Target sequence, an esterase from Advenella (possibly one domain of it): MTDQTLPEHYRPLNRFSSFSDLTGPFYEKVVDGRHIGIGIRVEESHLNKVGVAHGGLIMTVADNAFGDAILNANEEPVSFVTMSLTCEFMSAVHAGDWLEATVDIQRKGKRVVFANCDLRVGDKKVAFATALFSMINTTKA

Starting binder, a 72-residue minibinder: GAEFKYSKEALKLLIKRFKQNHKSEIELIKKGVKEDDDDDEESIKQTDIAIQKMRQRFEENLKILEKQLKNN

Folding the sequences together gives this model.
């Protein structure tokens, strides 16, 4: 098992869940302490029956990128849930591709966050997503 | 691996849906910010900036989709 070289500035994403373990591994890109986006190497286990990345995998990458961006936009721990996620799939993504997701938070309200995400393989934008997130109360310890 | 292209008919439907979604998203951000934030000059300015970004992103992505339609 030869570890593929991570693109510059990527490191393992330190937010874990059983779903992320099942669908990952995911990586985050950080430059000068600023979160830029999420990346993943597309592998055979990520493909649909026609041999391209499953639409659900691409949406999972986007959702993880949104979550990471929202967490990094807040000084305190926050809890939130996805209200809506719409993804437009423009081009196929293949095994071996490095899929990158970059999020721009359009508006961070007290209760609702509006954000968008561009998904790229190299210079090619292969998909784009828009999402709404609901901020929820944190249970006291 | 496999490569695919949408039919012209599918691309037209996708573009139509994309335009409809963009319109709805603009209305949602205007309404949501008004109900979630105050009506001060800074809040209005941030909403205008967000809408400008959303329109720019919309035009960029529309061009990509329209190019695919033209090349089909």
């Amino acid at each position: 098992m030869t570890d593929q070289t991570l693109p510059e500035h990527y490191r393992p994403l330190n937010r874990f869940s059983s779903f992320s373990d099942l669908t990952g591994p995911f990586y985050e890109k950080v430059v000068d302490g600023r979160h830029i986006g999420i990346g993943i190497r597309v592998e055979e286990s990520h493909l649909n029956k026609v041999g391209v990345a499953h639409g659900g995998l691409i949406m999972t990458v986007a959702d993880n990128a949104f979550g990471d961006a929202i967490l990094n936009a807040n000084e305190e721990p926050v809890s939130f849930v996805t209200m809506s996620l719409t993804c437009e799939f423009m081009s196929a993504v293949h095994a071996g591709d490095w899929l990158e997701a970059t999020v721009d938070i359009q508006r961070k309200g007290k209760r609702v966050v509006f954000a968008n995400c561009d998904l790229r393989v190299g210079d090619k934008k292969v998909a784009f997503a828009t999402a709404l997130f609901s901020m929820i109360n944190t249970t006291k310890a | 691996g496999a490569e695919f292209k949408y039919s012209k008919e599918a691309l037209k439907l996708l573009i139509k849906r994309f335009k409809q979604n963009h319109k709805s998203e603009i209305e949602l951000i205007k309404k949501g910010v008004k109900e979630d934030d105050d009506d001060d000059e800074e809040s209005i300015k941030q909403t205008d900036i967000a809408i400008q970004k959303m329109r720019q992103r919309f035009e960029e992505n529309l061009k990509i989709l329209e190019k695919q339609l033209k090349n089909n």

The site lay on the target's strands and neighboring loops. The binder's two helices covered the target's hydrophobic M90, F114 and F128, along with polar and charged residues such as Q106, R107, N116 and K125. The binder's N-terminal loop ran past the target's F89 and H94. All structures and binding effects described here were computed, and none was measured.

## Trial 1: A2→S

A2→S added a hydroxyl in the binder's N-terminal loop, where the backbone of A2 hydrogen-bonded to the target's H94. Predicted binding was about the same, so the starting design remained the running best. S2 held no steady contact, while the binder's E3 gained a salt bridge with the target's K124. The lost bond may have been worth little, or been offset.

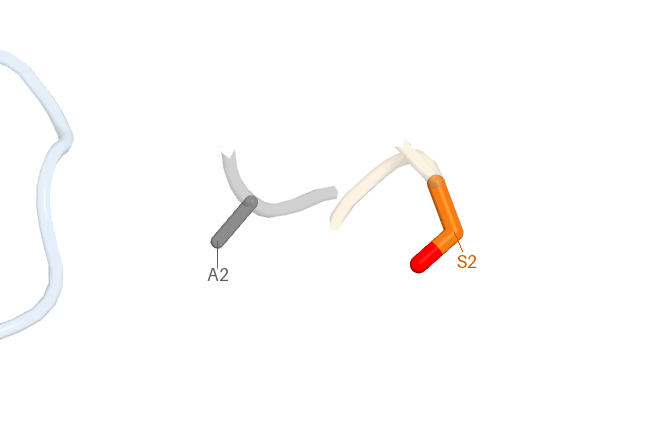
A2→S with the old binder overlaid on the new pose, old side chain gray and new orange; target residues, blue in close-ups, are too distant to appear. Dashes in these pictures mark polar contacts in a single prediction; the text goes by what most predictions agree on, which may be fewer bonds.

## Trial 2: F18→H

In the binder's first helix, F18 packed against the target's F128, and F18→H swapped it for a smaller, polar ring. Predicted affinity increased, and this design became the running best.

H18 still touched the target's F128, but also packed against and hydrogen-bonded to the target's E88. Histidine probably suited a spot between an aromatic ring and a carboxylate, since it can offer a flat face to one and a hydrogen-bond donor to the other. Farther along, the binder's D36 gained a salt bridge with the target's R107, so the benefit may not have been purely local.

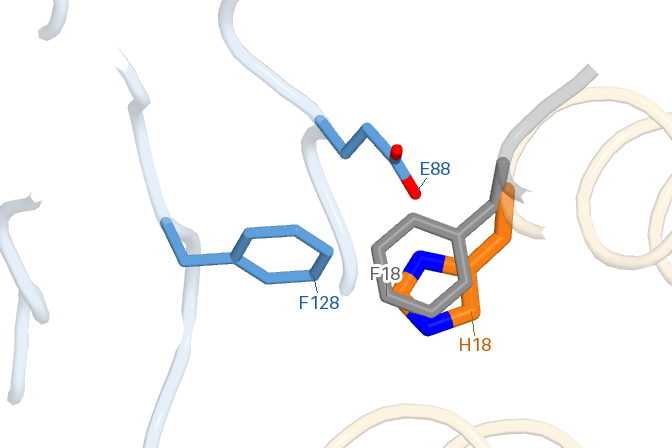
F18→H beside the target's E88 and F128.

## Trial 3: V33→A

V33→A trimmed a first-helix side chain that rested against the target's R107. The design ranked about level with the running best and was set aside. A33 only grazed that arginine, which gained a hydrogen bond from the binder's S43. The valine's packing was apparently modest or replaceable.

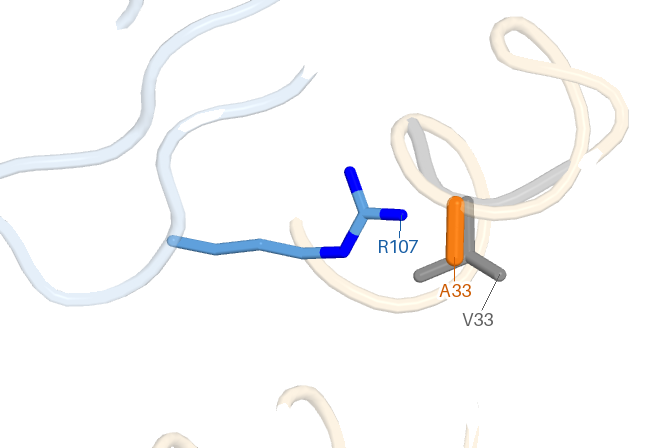
V33→A beside the target's R107.

## Trial 4: A2→S

A2→S was tried on the binder carrying H18, where the backbone of A2 still bonded to the target's H94. The mutation was expected neither to help nor to hurt, and was not kept. S2 merely brushed H94, again suggesting that this backbone bond mattered little.

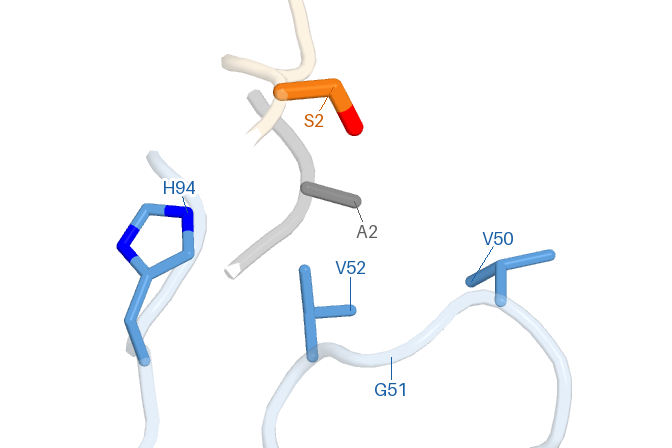
A2→S with the target's V50, G51, V52 and H94.

## Trial 5: G32→S

G32, in the binder's first helix, made only glancing contact with the target's R107 and V112. G32→S gave the position a small polar side chain. Predicted binding was far stronger, and the running best now carried both H18 and S32.

S32 hydrogen-bonded to the target's R107, with both backbone and side-chain bonding in play, and packed against the target's F114. The binder's I29 also gained packing on the target's Q106, and its D36 a backbone hydrogen bond to the target's K110. Serine probably filled space that glycine had left empty while giving the arginine a polar partner. It is also less flexible than glycine, which may have steadied the helix.

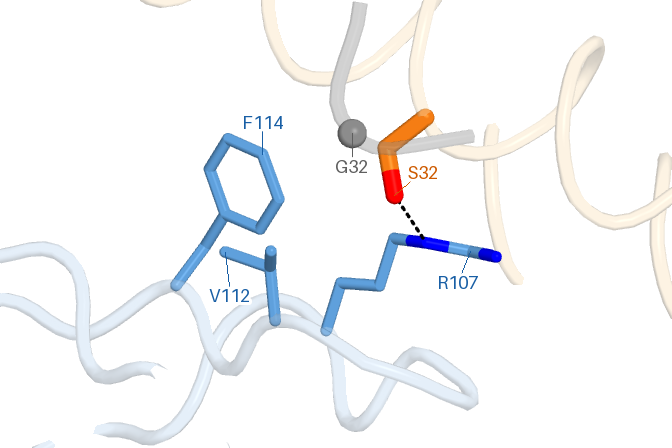
G32→S with the target's R107, V112 and F114.

## Trial 6: A2→S

In the new running best, the binder's A2 just skimmed the target's V50, V52, A92 and H94. A2→S left predicted affinity essentially unchanged and was dropped. S2 found no lasting partner, so a weakly engaged residue seemed simply to have given way to another.

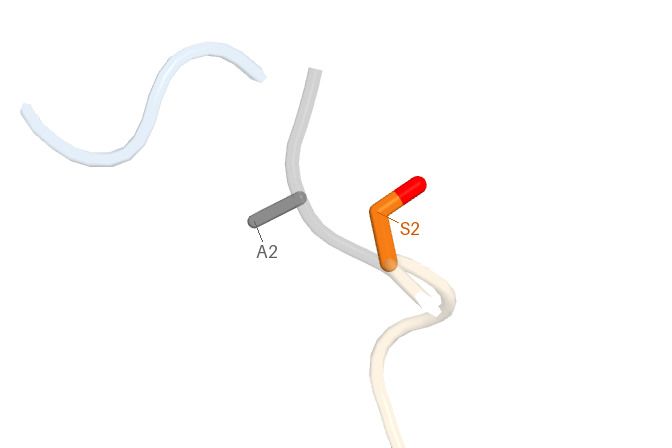
A2→S with the old binder overlaid on the new pose and no target residue near enough to draw.

## Trial 7: L65→P

L65→P put proline into the binder's second helix, where leucine packed against the target's M90. The ranking hardly moved, and L65 stayed.

P65 still touched the target's M90, as the binder's L14 now did, while the binder's L14 and H18 both lost contact with the target's E88. Proline usually disrupts a helix, but may have been tolerated this close to the chain's end. The result also cautioned against crediting H18's earlier benefit entirely to its hydrogen bond.

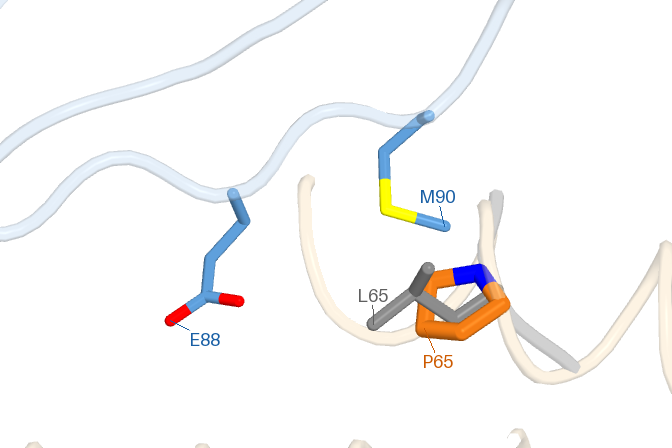
L65→P with the target's E88 and M90.

## Trial 8: I64→L

The binder's I64 lay against the target's M90 and K125 from the second helix, and I64→L moved the branch in its side chain. No clear change in binding was predicted, so the running best stood.

L64 kept both partners, as might be expected of an equally sized hydrophobic residue. The target's E88 lost the binder's L14 and H18 but formed a salt bridge with the binder's R17, which may have compensated.

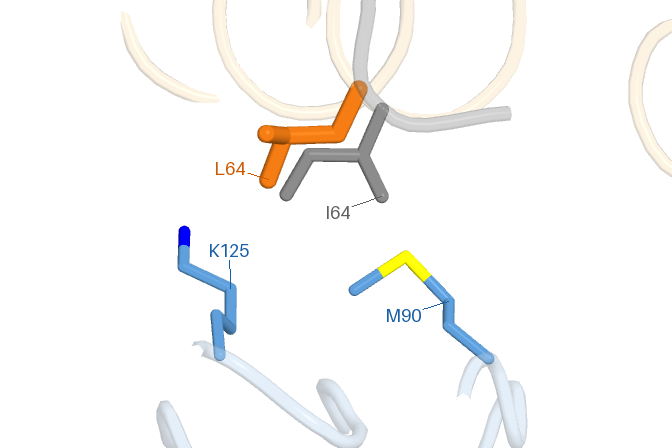
I64→L with the target's M90 and K125.

## Trial 9: F4→Y

F4→Y added a hydroxyl to a ring in the binder's N-terminal loop that packed on the target's A92. This design ranked alongside the running best without replacing it. Y4 kept that contact and also reached the target's V52, but the extra packing apparently added little.

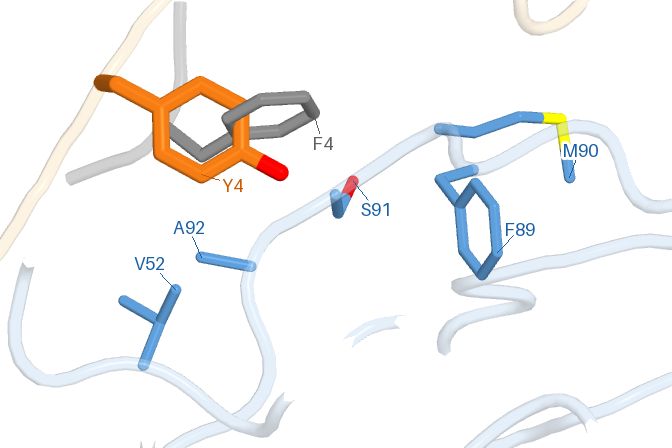
F4→Y with the target's V52, F89, M90, S91 and A92.

## Trial 10: A2→W

A2→W placed the largest side chain where the binder's alanine lightly touched the target's V50, V52, A92 and H94. Predicted binding was neither stronger nor weaker, and alanine was retained. W2 made a backbone hydrogen bond to the target's H94, which needs no particular side chain, and its ring found no steady packing.

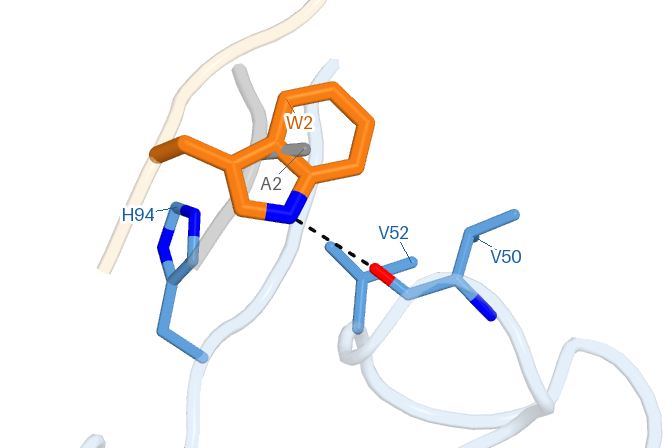
A2→W with the target's V50, V52 and H94.

## Trial 11: F4→M

F4→M replaced the binder's ring on the target's A92 with a flexible hydrophobic chain. Predicted affinity held roughly steady, and the mutation was not carried forward. M4 spread across the target's F89, S91 and A92. With phenylalanine, tyrosine and methionine faring alike, this position seemed to accept bulky side chains of varied shape.

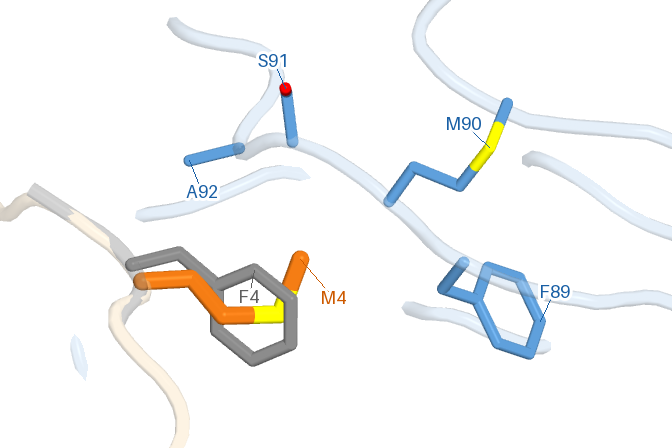
F4→M with the target's F89, M90, S91 and A92.

## Trial 12: N21→Q

The binder's N21 sat in the first helix, in faint contact with the target's T86 and E88. N21→Q lengthened its amide side chain. The mutation was predicted to leave binding much as it was, and N21 stayed.

Q21 brushed the target's T86 and T130, so the longer reach found no firm partner. The binder's I29 lost its packing on the target's Q106 at no evident cost.

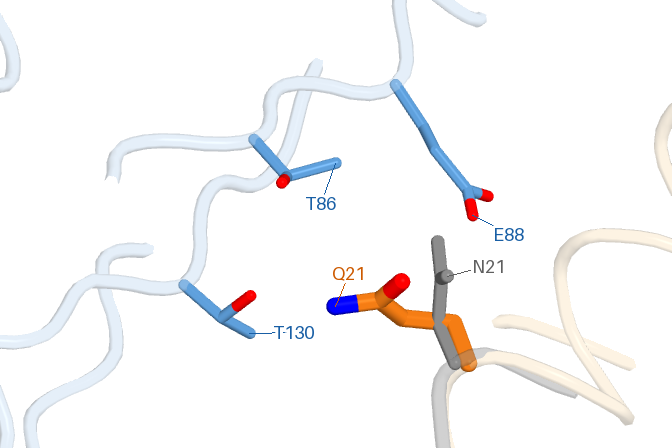
N21→Q with the target's T86, E88 and T130.

## Trial 13: D38→E

D38, in the loop between the binder's helices, formed a salt bridge with the target's R107. D38→E kept the charge and added a methylene. Predicted binding was weaker, and the mutation was rejected.

E38 made no steady contact with the target. The binder's D37 took over the salt bridge and its S43 also bonded to R107, but its D36 lost its hydrogen bonding with the target's K110. The shorter aspartate probably reached the arginine in a geometry that let the neighboring contacts form too. Matching the charge was apparently not enough.

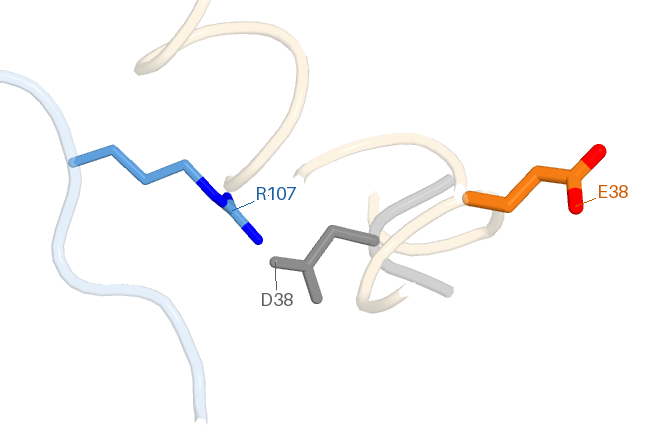
D38→E beside the target's R107.

## Trial 14: A2→M

A2→M offered a longer hydrophobic chain where the binder's A2 grazed the target's V50, V52, A92 and H94. It ranked about the same as the running best, which was kept. M2 packed on the target's V50 and made a backbone hydrogen bond to its H94. Contacts so near a probably mobile terminus seemed to count for little.

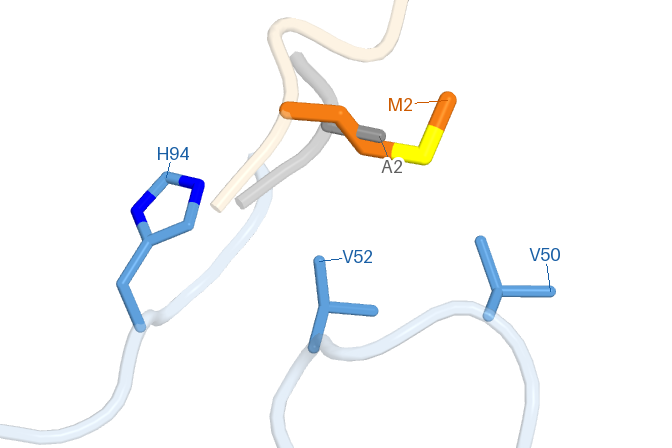
A2→M with the target's V50, V52 and H94.

## Trial 15: G1→S

G1→S changed the binder's first residue, which lay in loose contact with the target's H94. The expected effect on binding was negligible, and glycine remained. S1 had no stable partner. The substitution that had helped at position 32 likely lacked a snug surface to work against here.

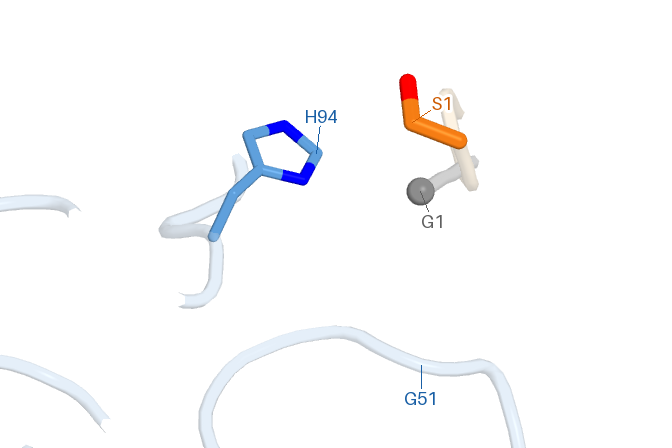
G1→S with the target's G51 and H94.

## Trial 16: L28→F

L28 packed against the target's F114 from the binder's first helix, and L28→F made it larger and aromatic. Predicted affinity decreased, so leucine was kept.

F28 rested on the target's L132 instead of F114, and the binder's I29 lost contact with the target's Q106. Since that second loss had been tolerated with Q21, the departure from F114 was the likelier cause. The rigid ring may not have fitted where leucine did.

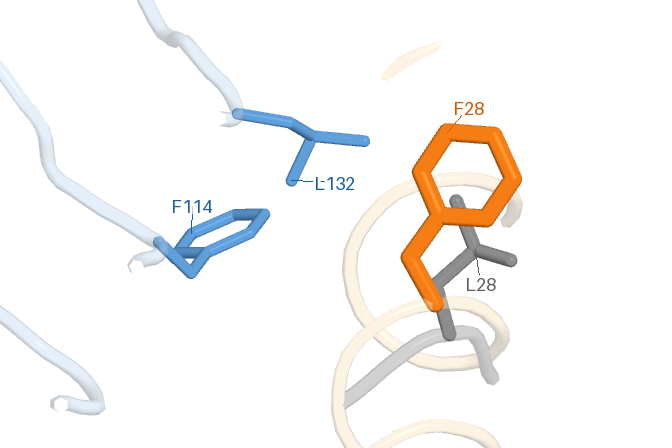
L28→F with the target's F114 and L132.

## Trial 17: M54→Q

M54→Q put a polar amide in the binder's second helix, where methionine packed on the target's Q106. The mutation was predicted to weaken binding and was discarded.

Q54 packed on the target's F114 and hydrogen-bonded to its N116. However, the binder's I29 lost the target's Q106 and R107, and the binder's S32 shifted from the target's F114 to V112. Methionine probably supported the packing of the first helix, and a new hydrogen bond, paid for by shedding water from the amide, did not appear to make up for the rearrangement.

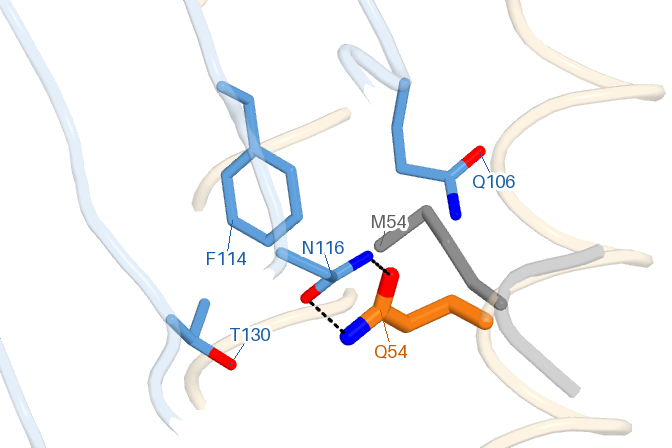
M54→Q with the target's Q106, F114, N116 and T130.

## The overall best design

The best design came from trial 5 and carried F18→H/G32→S. It ranked far higher than the start, and its interface was predicted with confidence.

Final sequence: GAEFKYSKEALKLLIKRHKQNHKSEIELIKKSVKEDDDDDEESIKQTDIAIQKMRQRFEENLKILEKQLKNN

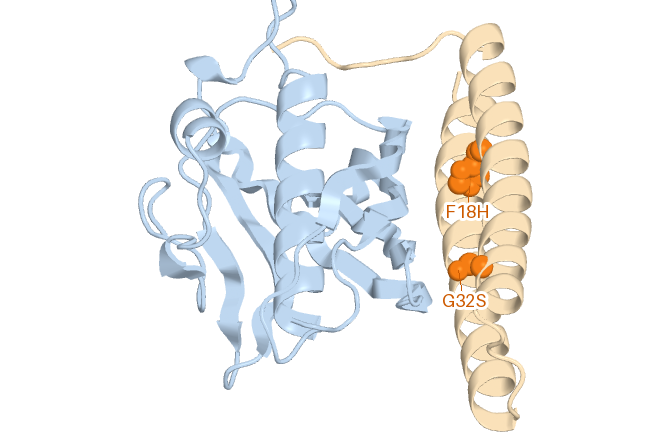
The final complex, with the target pale blue, the binder pale orange and the side chains that differ from the start as orange spheres.

## What this target wants from a binder

The predictions favored a close fit around the target's Q106, R107 and F114. On the binder, that meant a small hydrogen-bonding serine at 32, leucine at 28, methionine at 54 and a short acidic aspartate at 38. Near the target's E88 and F128, they favored histidine over phenylalanine at binder position 18.

Other binder residues carried the modelled interface but were never mutated, so their preferences remained untested. I29 packed on the target's Q106, R107 and F114, and D36 engaged its R107 and K110. R57 paired with the target's D104 and D118, E60 and N61 with its K125, and E25 with its T130. Y6 and Q68 bonded to the target's backbone at F89 and M90, respectively.

Binder positions 64 and 65 kept nonpolar contact with the target's M90 in each variant tried, and the changes at 1, 2, 4, 21 and 33 made little predicted difference. The predictions argued against an aromatic ring at binder position 28, a longer acid at 38 and a polar amide at 54, each of which displaced existing contacts around the target's R107 or F114.